Changing a minibinder against an Acinetobacter Arm DNA-binding domain-containing protein

Target sequence: MSLTEIKVRQAHCKEKTCFLSDEDGLSLKIEPNGRKSWSYRYTDPKTKKRRRIQLGLYPDLSLKKARQVRDDFRDNNFCFEKET

Starting binder: SEEDEEEMAEFMQRFLRNLSKLSDEEIRHYAEKFRRMLKKYGPERFFFYILVFIEAAPGGELYKLKKLIELLKEDSSSDSKFFSFLLKKVDKQQ

The two are predicted to dock like this:
Amino acid sequence: MSLTEIKVRQAHCKEKTCFLSDEDGLSLKIEPNGRKSWSYRYTDPKTKKRRRIQLGLYPDLSLKKARQVRDDFRDNNFCFEKET
Amino acid sequence: SEEDEEEMAEFMQRFLRNLSKLSDEEIRHYAEKFRRMLKKYGPERFFFYILVFIEAAPGGELYKLKKLIELLKEDSSSDSKFFSFLLKKVDKQQ
């Protein structure tokens, strides 16, 4: 299910780091200390290994901007395959 | 690895925080550091972070990011298609 600005702002995890999923590999990582950051998970098309990368901190990187980075990467993933 | 991810994240956060304050000379020094990061970590993670910078940078600072990408493109023949895409993206963001 997609995130909303309200869900992102109000999200908390008490005991352990948790993740709230958006779509297409984007999720909000929430640490017990209240730190929120964007995580993007994808499958490396060459190696078939699943990768995860940290995009940046919420709210410095908004939900809208985090989605834009995901879309840009997803739309250009094919370009990285040509280097092999 | 966790160590590689922390090193990359710390470097990228420092760059973004300091972008507004960087001189042209400092941009050239960062280009050398970015080149080493590209060689160490490979193109996918590196370009992903540059995409984040394009979205996160204030509009008035995008020319500094453009200069950095141009310097990296000059030093890399194998990644020139990716750098050309990044330059196009910066131009669209402005």

All structures and shifts in binding described here were computed, not measured.

Mutant 1. The change D79N altered a binder loop residue that had no steady contact with the target. Predicted association was on par with the starting binder, which remained the reference, meaning the best design so far. N79 lay against target E81 and hydrogen-bonded to its backbone, but these contacts apparently added little.

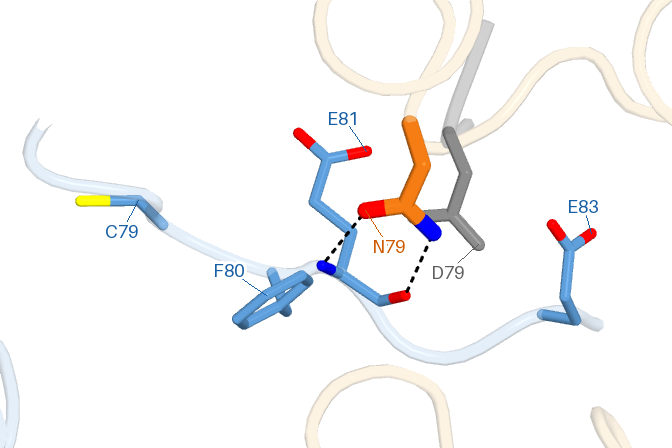
D79N near target C79, F80, E81 and E83, with the old side chain gray, the new one orange and target residues blue. The close-ups each come from a single predicted structure, whose polar contacts are dashed; only those that persist from model to model count as bonds in the text.

Mutant 2. Y49R replaced a tyrosine in binder helix 3 that rested on target Q54 and hydrogen-bonded to its backbone. Predicted binding was diminished, and the change was dropped. The mutant could not be placed reliably on the target. A flexible, charged arginine may be a poor substitute for a flat ring against this strand.

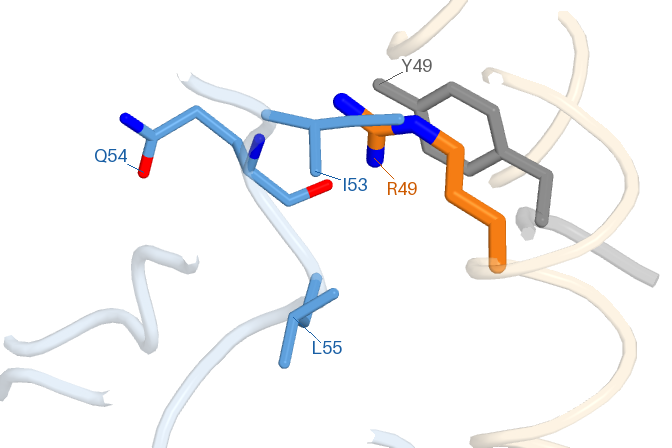
Y49R laid onto the earlier design's pose, with target I53, Q54 and L55.

Mutant 3. K89R altered a lysine in binder helix 5 that lay against target D72 and formed a salt bridge with it. The modelled complex was about equally stable, so lysine stayed. Arginine kept the salt bridge, suggesting that either long, positive side chain could serve.

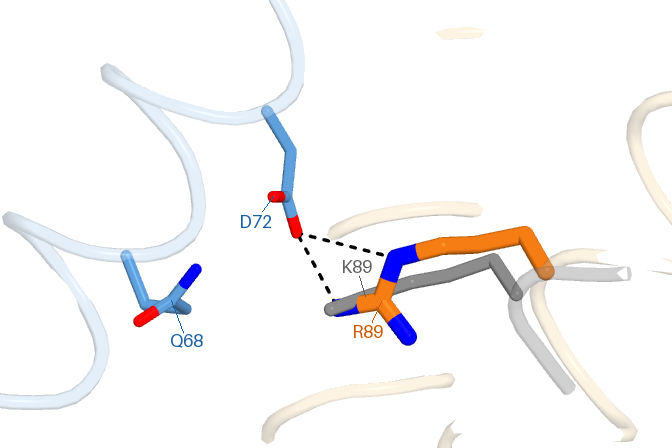
K89R with target Q68 and D72.

Mutant 4. F48L changed a helix 3 phenylalanine that sat in a hydrophobic patch formed by target Y40, I53, L55, V69 and F73. This variant was predicted to bind far more tightly and became the reference. Leucine kept all those partners except V69, while binder E44 gained contact with target F73, and binder F47 with target N76. The ring may have been too bulky, with the smaller leucine letting the helix settle more comfortably.

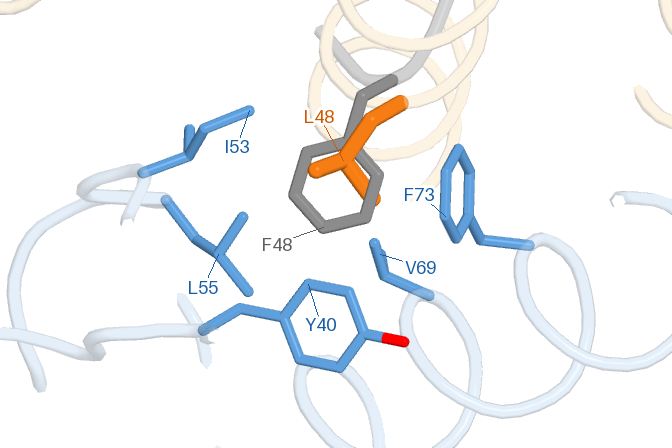
F48L among target Y40, I53, L55, V69 and F73.

Mutant 5. K89Q removed the positive charge from the binder's salt bridge to target D72. It seemed to leave predicted affinity much lower, and was discarded. Glutamine made no lasting contact with the target. Since arginine had been tolerated, the charge was probably what mattered.

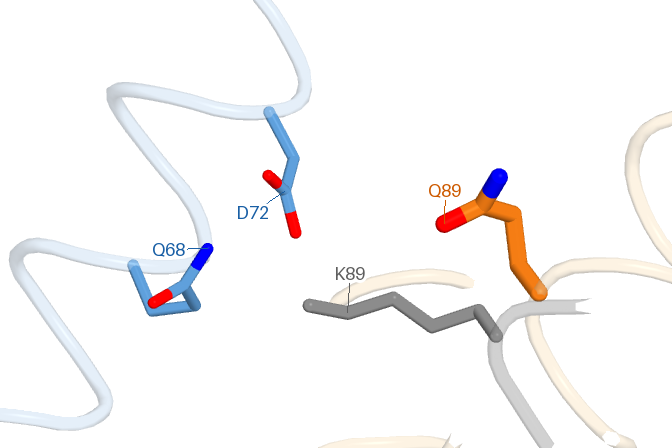
K89Q with target Q68 and D72.

Mutant 6. E55D shortened a helix 3 glutamate that lay along target K65, Q68 and V69, near the like charge of target D72. Its backbone also hydrogen-bonded to K65. Predicted association was strongly disfavored relative to the reference, so glutamate stayed. No dependable binding pose emerged. Aspartate has the same charge, so its shorter reach or weaker preference for helices may have been responsible.

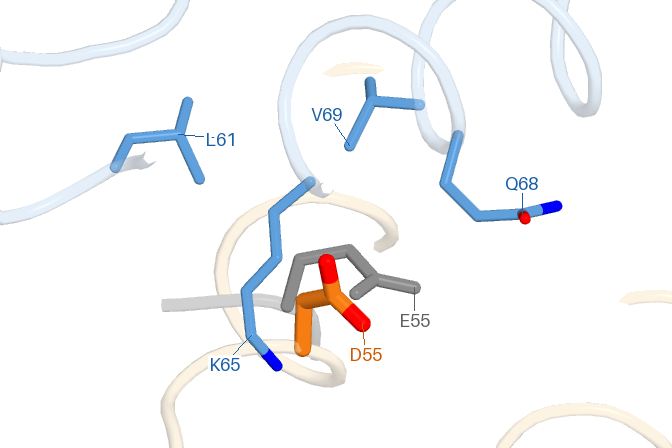
E55D with target L61, K65, Q68 and V69.

Mutant 7. E44R reversed the charge of a helix 3 residue that touched target F73 and F80 and sat near the negative target D44. Predicted binding was enhanced, and the reference now carried F48L+E44R. Arginine kept both aromatic contacts, formed a salt bridge with target D44, touched target P45 and hydrogen-bonded to target N77. Relief of charge repulsion probably helped, as may the longer reach.

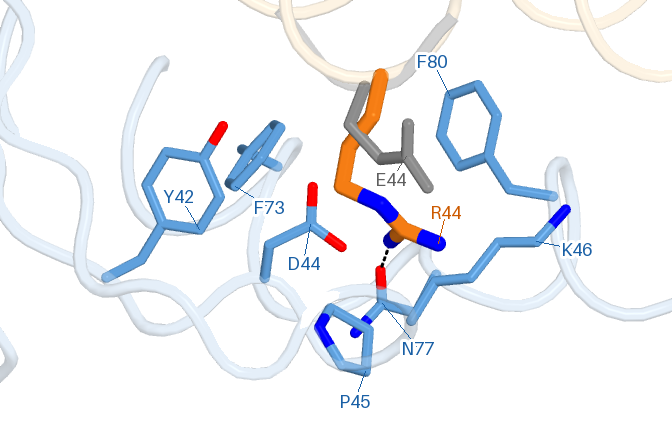
E44R with target Y42, D44, P45, K46, F73, N77 and F80.

Mutant 8. F82M replaced a helix 5 ring that leaned on target C79 and F80. The complex was computed to be more stable, making F48L+E44R+F82M the reference. Methionine packed against target F78 instead. Binder R44 lost its salt bridge but gained hydrogen bonds to the backbone of target F73 and N76, so that bridge seemed dispensable. A flexible hydrophobic chain may fit this target loop better than a rigid ring.

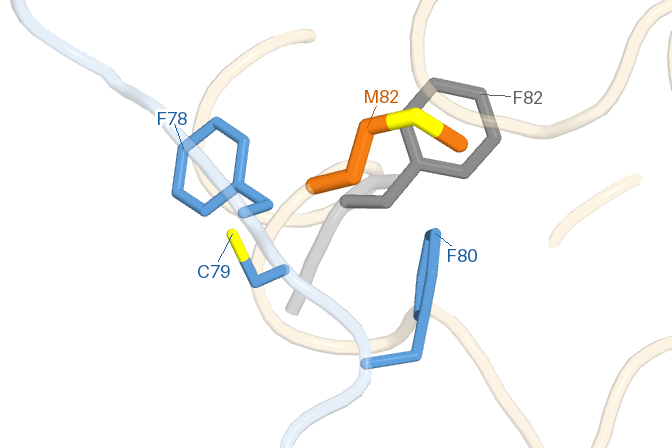
F82M with target F78, C79 and F80.

Mutant 9. E55Q neutralized the binder glutamate lying along target K65, Q68 and V69. The variant was predicted to bind about as tightly as the reference and was not adopted. Glutamine preserved the packing and the backbone hydrogen bond, and removing the like charge near target D72 brought no clear benefit. Together with E55D, this suggested that length mattered more than charge here.

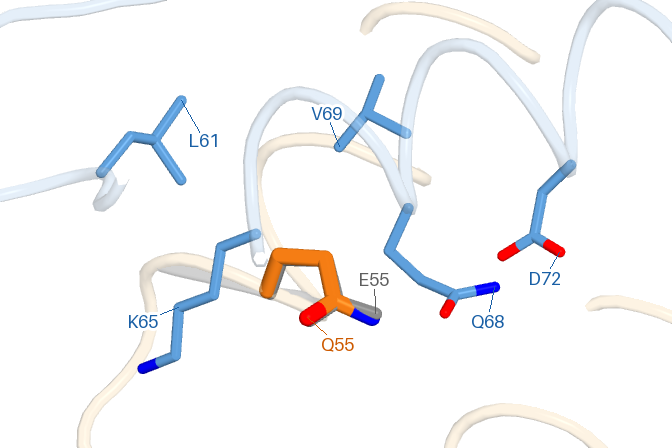
E55Q with target L61, K65, Q68, V69 and D72.

Mutant 10. S78G removed the side chain of a binder loop serine with no stable target contact. Predicted affinity stayed about where it was, and serine was retained. Glycine made no contact either, and any extra loop flexibility appeared unimportant.

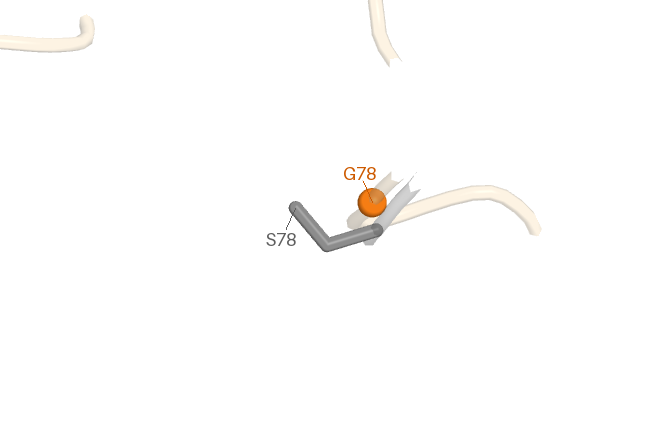
S78G, with no target residue close enough to be drawn.

Mutant 11. D79N was tried again on the current reference, where binder D79 only grazed target F80. Computed association was again on par, and the change was left out. N79 once more touched target E81 and bonded to its backbone, while binder R44 lost its hydrogen bonds to the target backbone. The new contact gave no net gain in either background.

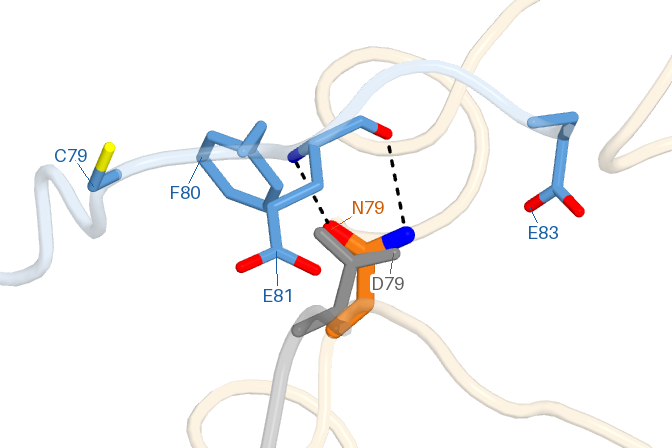
D79N with target C79, F80, E81 and E83.

Mutant 12. S77R put a long, positive side chain at a binder loop position that did not engage the target. Predicted binding was preserved, and the reference stood. Arginine found no steady partner, which probably explained why its charge made little difference.

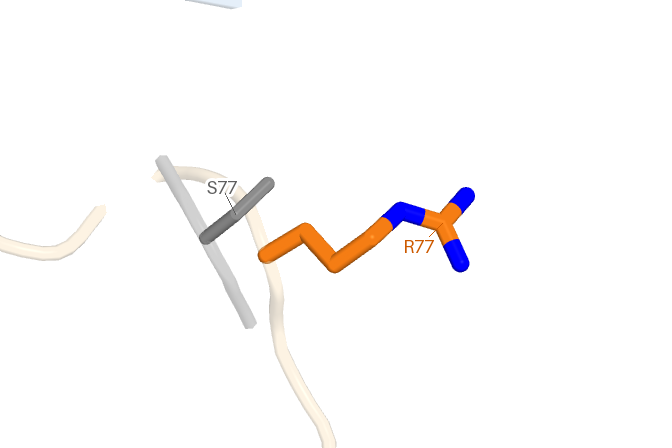
S77R, with no target residue within drawing range.

Mutant 13. E2N removed a negative charge at the start of binder helix 1, where the glutamate had no regular target contact. The modelled complex was about as stable as before, so the change was not kept. Asparagine likewise stayed clear of the interface.

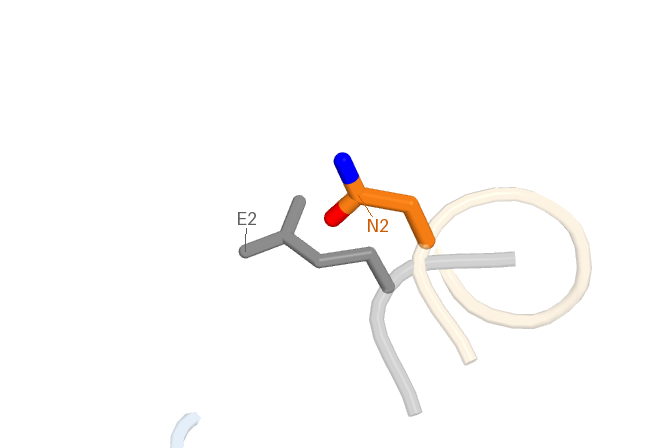
E2N, with no target residue near enough to show.

Mutant 14. S76V made a binder loop residue hydrophobic where serine had no persistent target contact. The variant was expected to bind about as tightly as the reference and was set aside. Valine found nothing on the target to rest against. Binder F85 gained contact with target C79, while binder R44 lost its backbone hydrogen bonds and its packing against target N77, with no evident net effect.

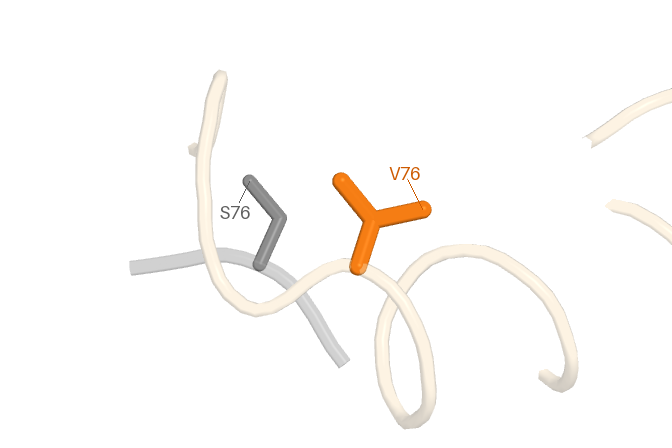
S76V, with no target residue close enough to appear.

Mutant 15. M82S put a small polar residue in place of the binder methionine resting on target F78. Predicted affinity came out far lower, so methionine stayed. Serine still touched F78, but binder helix 1 lost contacts from E5 to target I53 and from Q13 to target L57. Serine probably offered too little hydrophobic surface, and it also supports helices less well. Taken with F82M, this pointed to a need for nonpolar bulk in an adaptable shape.

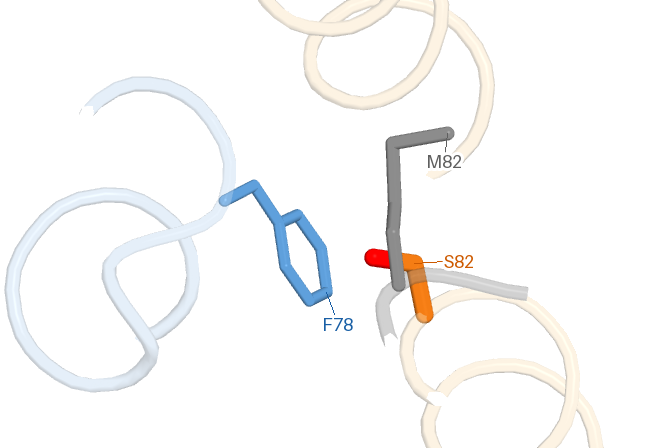
M82S with target F78.

Mutant 16. E3D shortened a binder helix 1 glutamate that had no steady target partner. Predicted association was on par with the reference, which was retained. Aspartate had no partner either. The same substitution had been costly at binder position 55, so its effect seemed to depend on whether the side chain met the target.

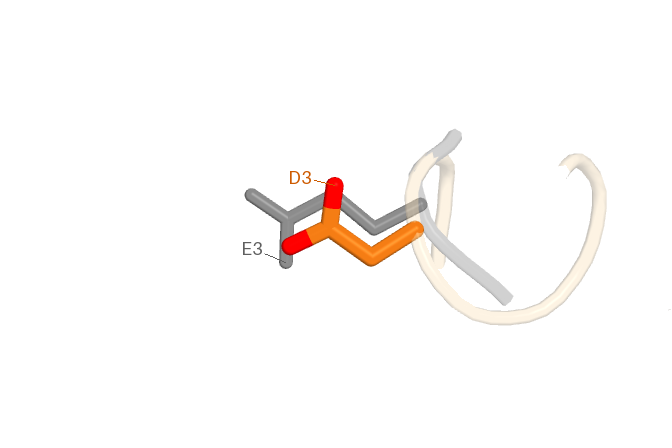
E3D, with no target residue close enough to be drawn.

Mutant 17. K89Y placed an aromatic residue where the binder lysine formed its salt bridge with target D72. Computed binding was diminished, and lysine was kept. Tyrosine lay against D72 and hydrogen-bonded to it, but binder F47, K81 and M82 all lost contact with target F78. A neutral hydrogen bond apparently could not replace the charge pair, consistent with the glutamine and arginine results.

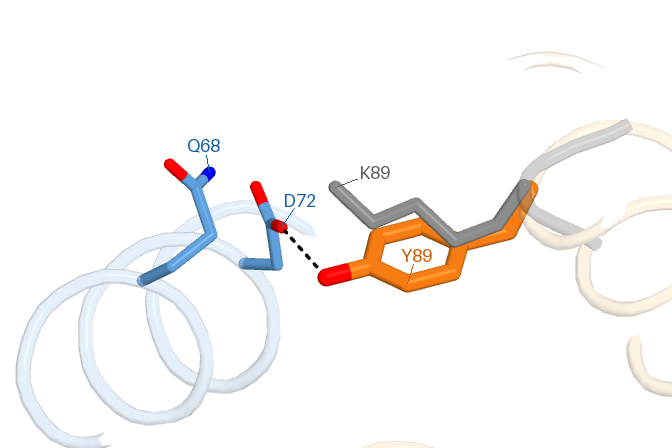
K89Y with target Q68 and D72.

Mutant 18. K81L replaced a helix 5 lysine that rested against target F78. The predicted complex was about equally stable, and the reference was unchanged. Leucine touched target C79 instead, as did binder F85, while binder R44 again lost its hydrogen bonds to the target backbone. The contacts seemed to have been rearranged without a net gain.

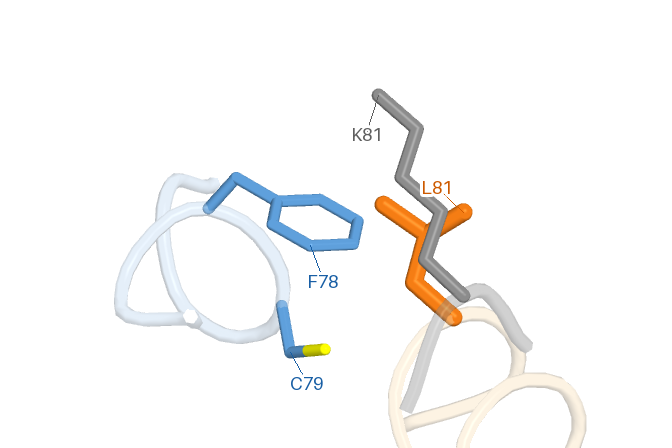
K81L with target F78 and C79.

The best design overall carried F48L+E44R+F82M. It was predicted to bind far better than the starting binder, with a confidently modelled interface.

Final binder: SEEDEEEMAEFMQRFLRNLSKLSDEEIRHYAEKFRRMLKKYGPRRFFLYILVFIEAAPGGELYKLKKLIELLKEDSSSDSKMFSFLLKKVDKQQ

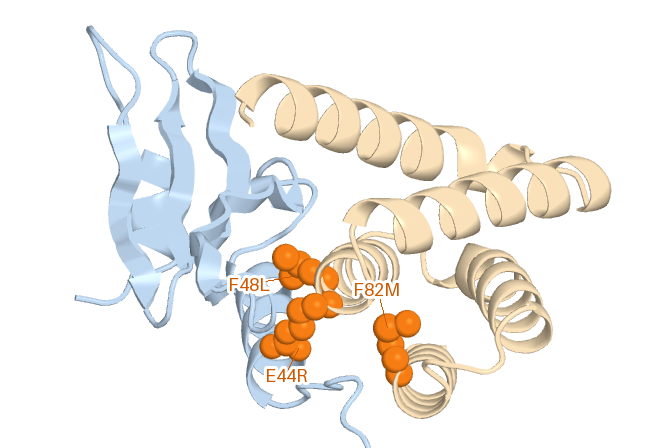
The whole final complex, with the target pale blue, the binder pale orange and the side chains that differ from the start as orange spheres.

Against this target, the predictions favored a hydrophobic center carried by binder helix 3. Position 48 did better with leucine than phenylalanine against target Y40, I53, L55 and F73, with binder F47, L51 and V52 packing alongside it. Tyrosine was preferred to arginine at binder position 49, which ended up against target I53. Position 55 accepted glutamate or glutamine along target K65, Q68 and V69, but not the shorter aspartate. At position 44, arginine was favored over glutamate near target D44, although no single salt bridge or hydrogen bond seemed essential to it.

On binder helix 5, the predictions favored methionine at position 82 against target F78, over both phenylalanine and serine. Position 89 called for a positive lysine or arginine opposite target D72, and neutral replacements were costly even when they hydrogen-bonded. The changes tried at binder positions 2, 3, 76 to 79 and 81 made little predicted difference. The models thus favored well-sized hydrophobic side chains and complementary charges, and disfavored excess bulk at 48, shortening at 55, a small polar residue at 82 and loss of the charge at 89.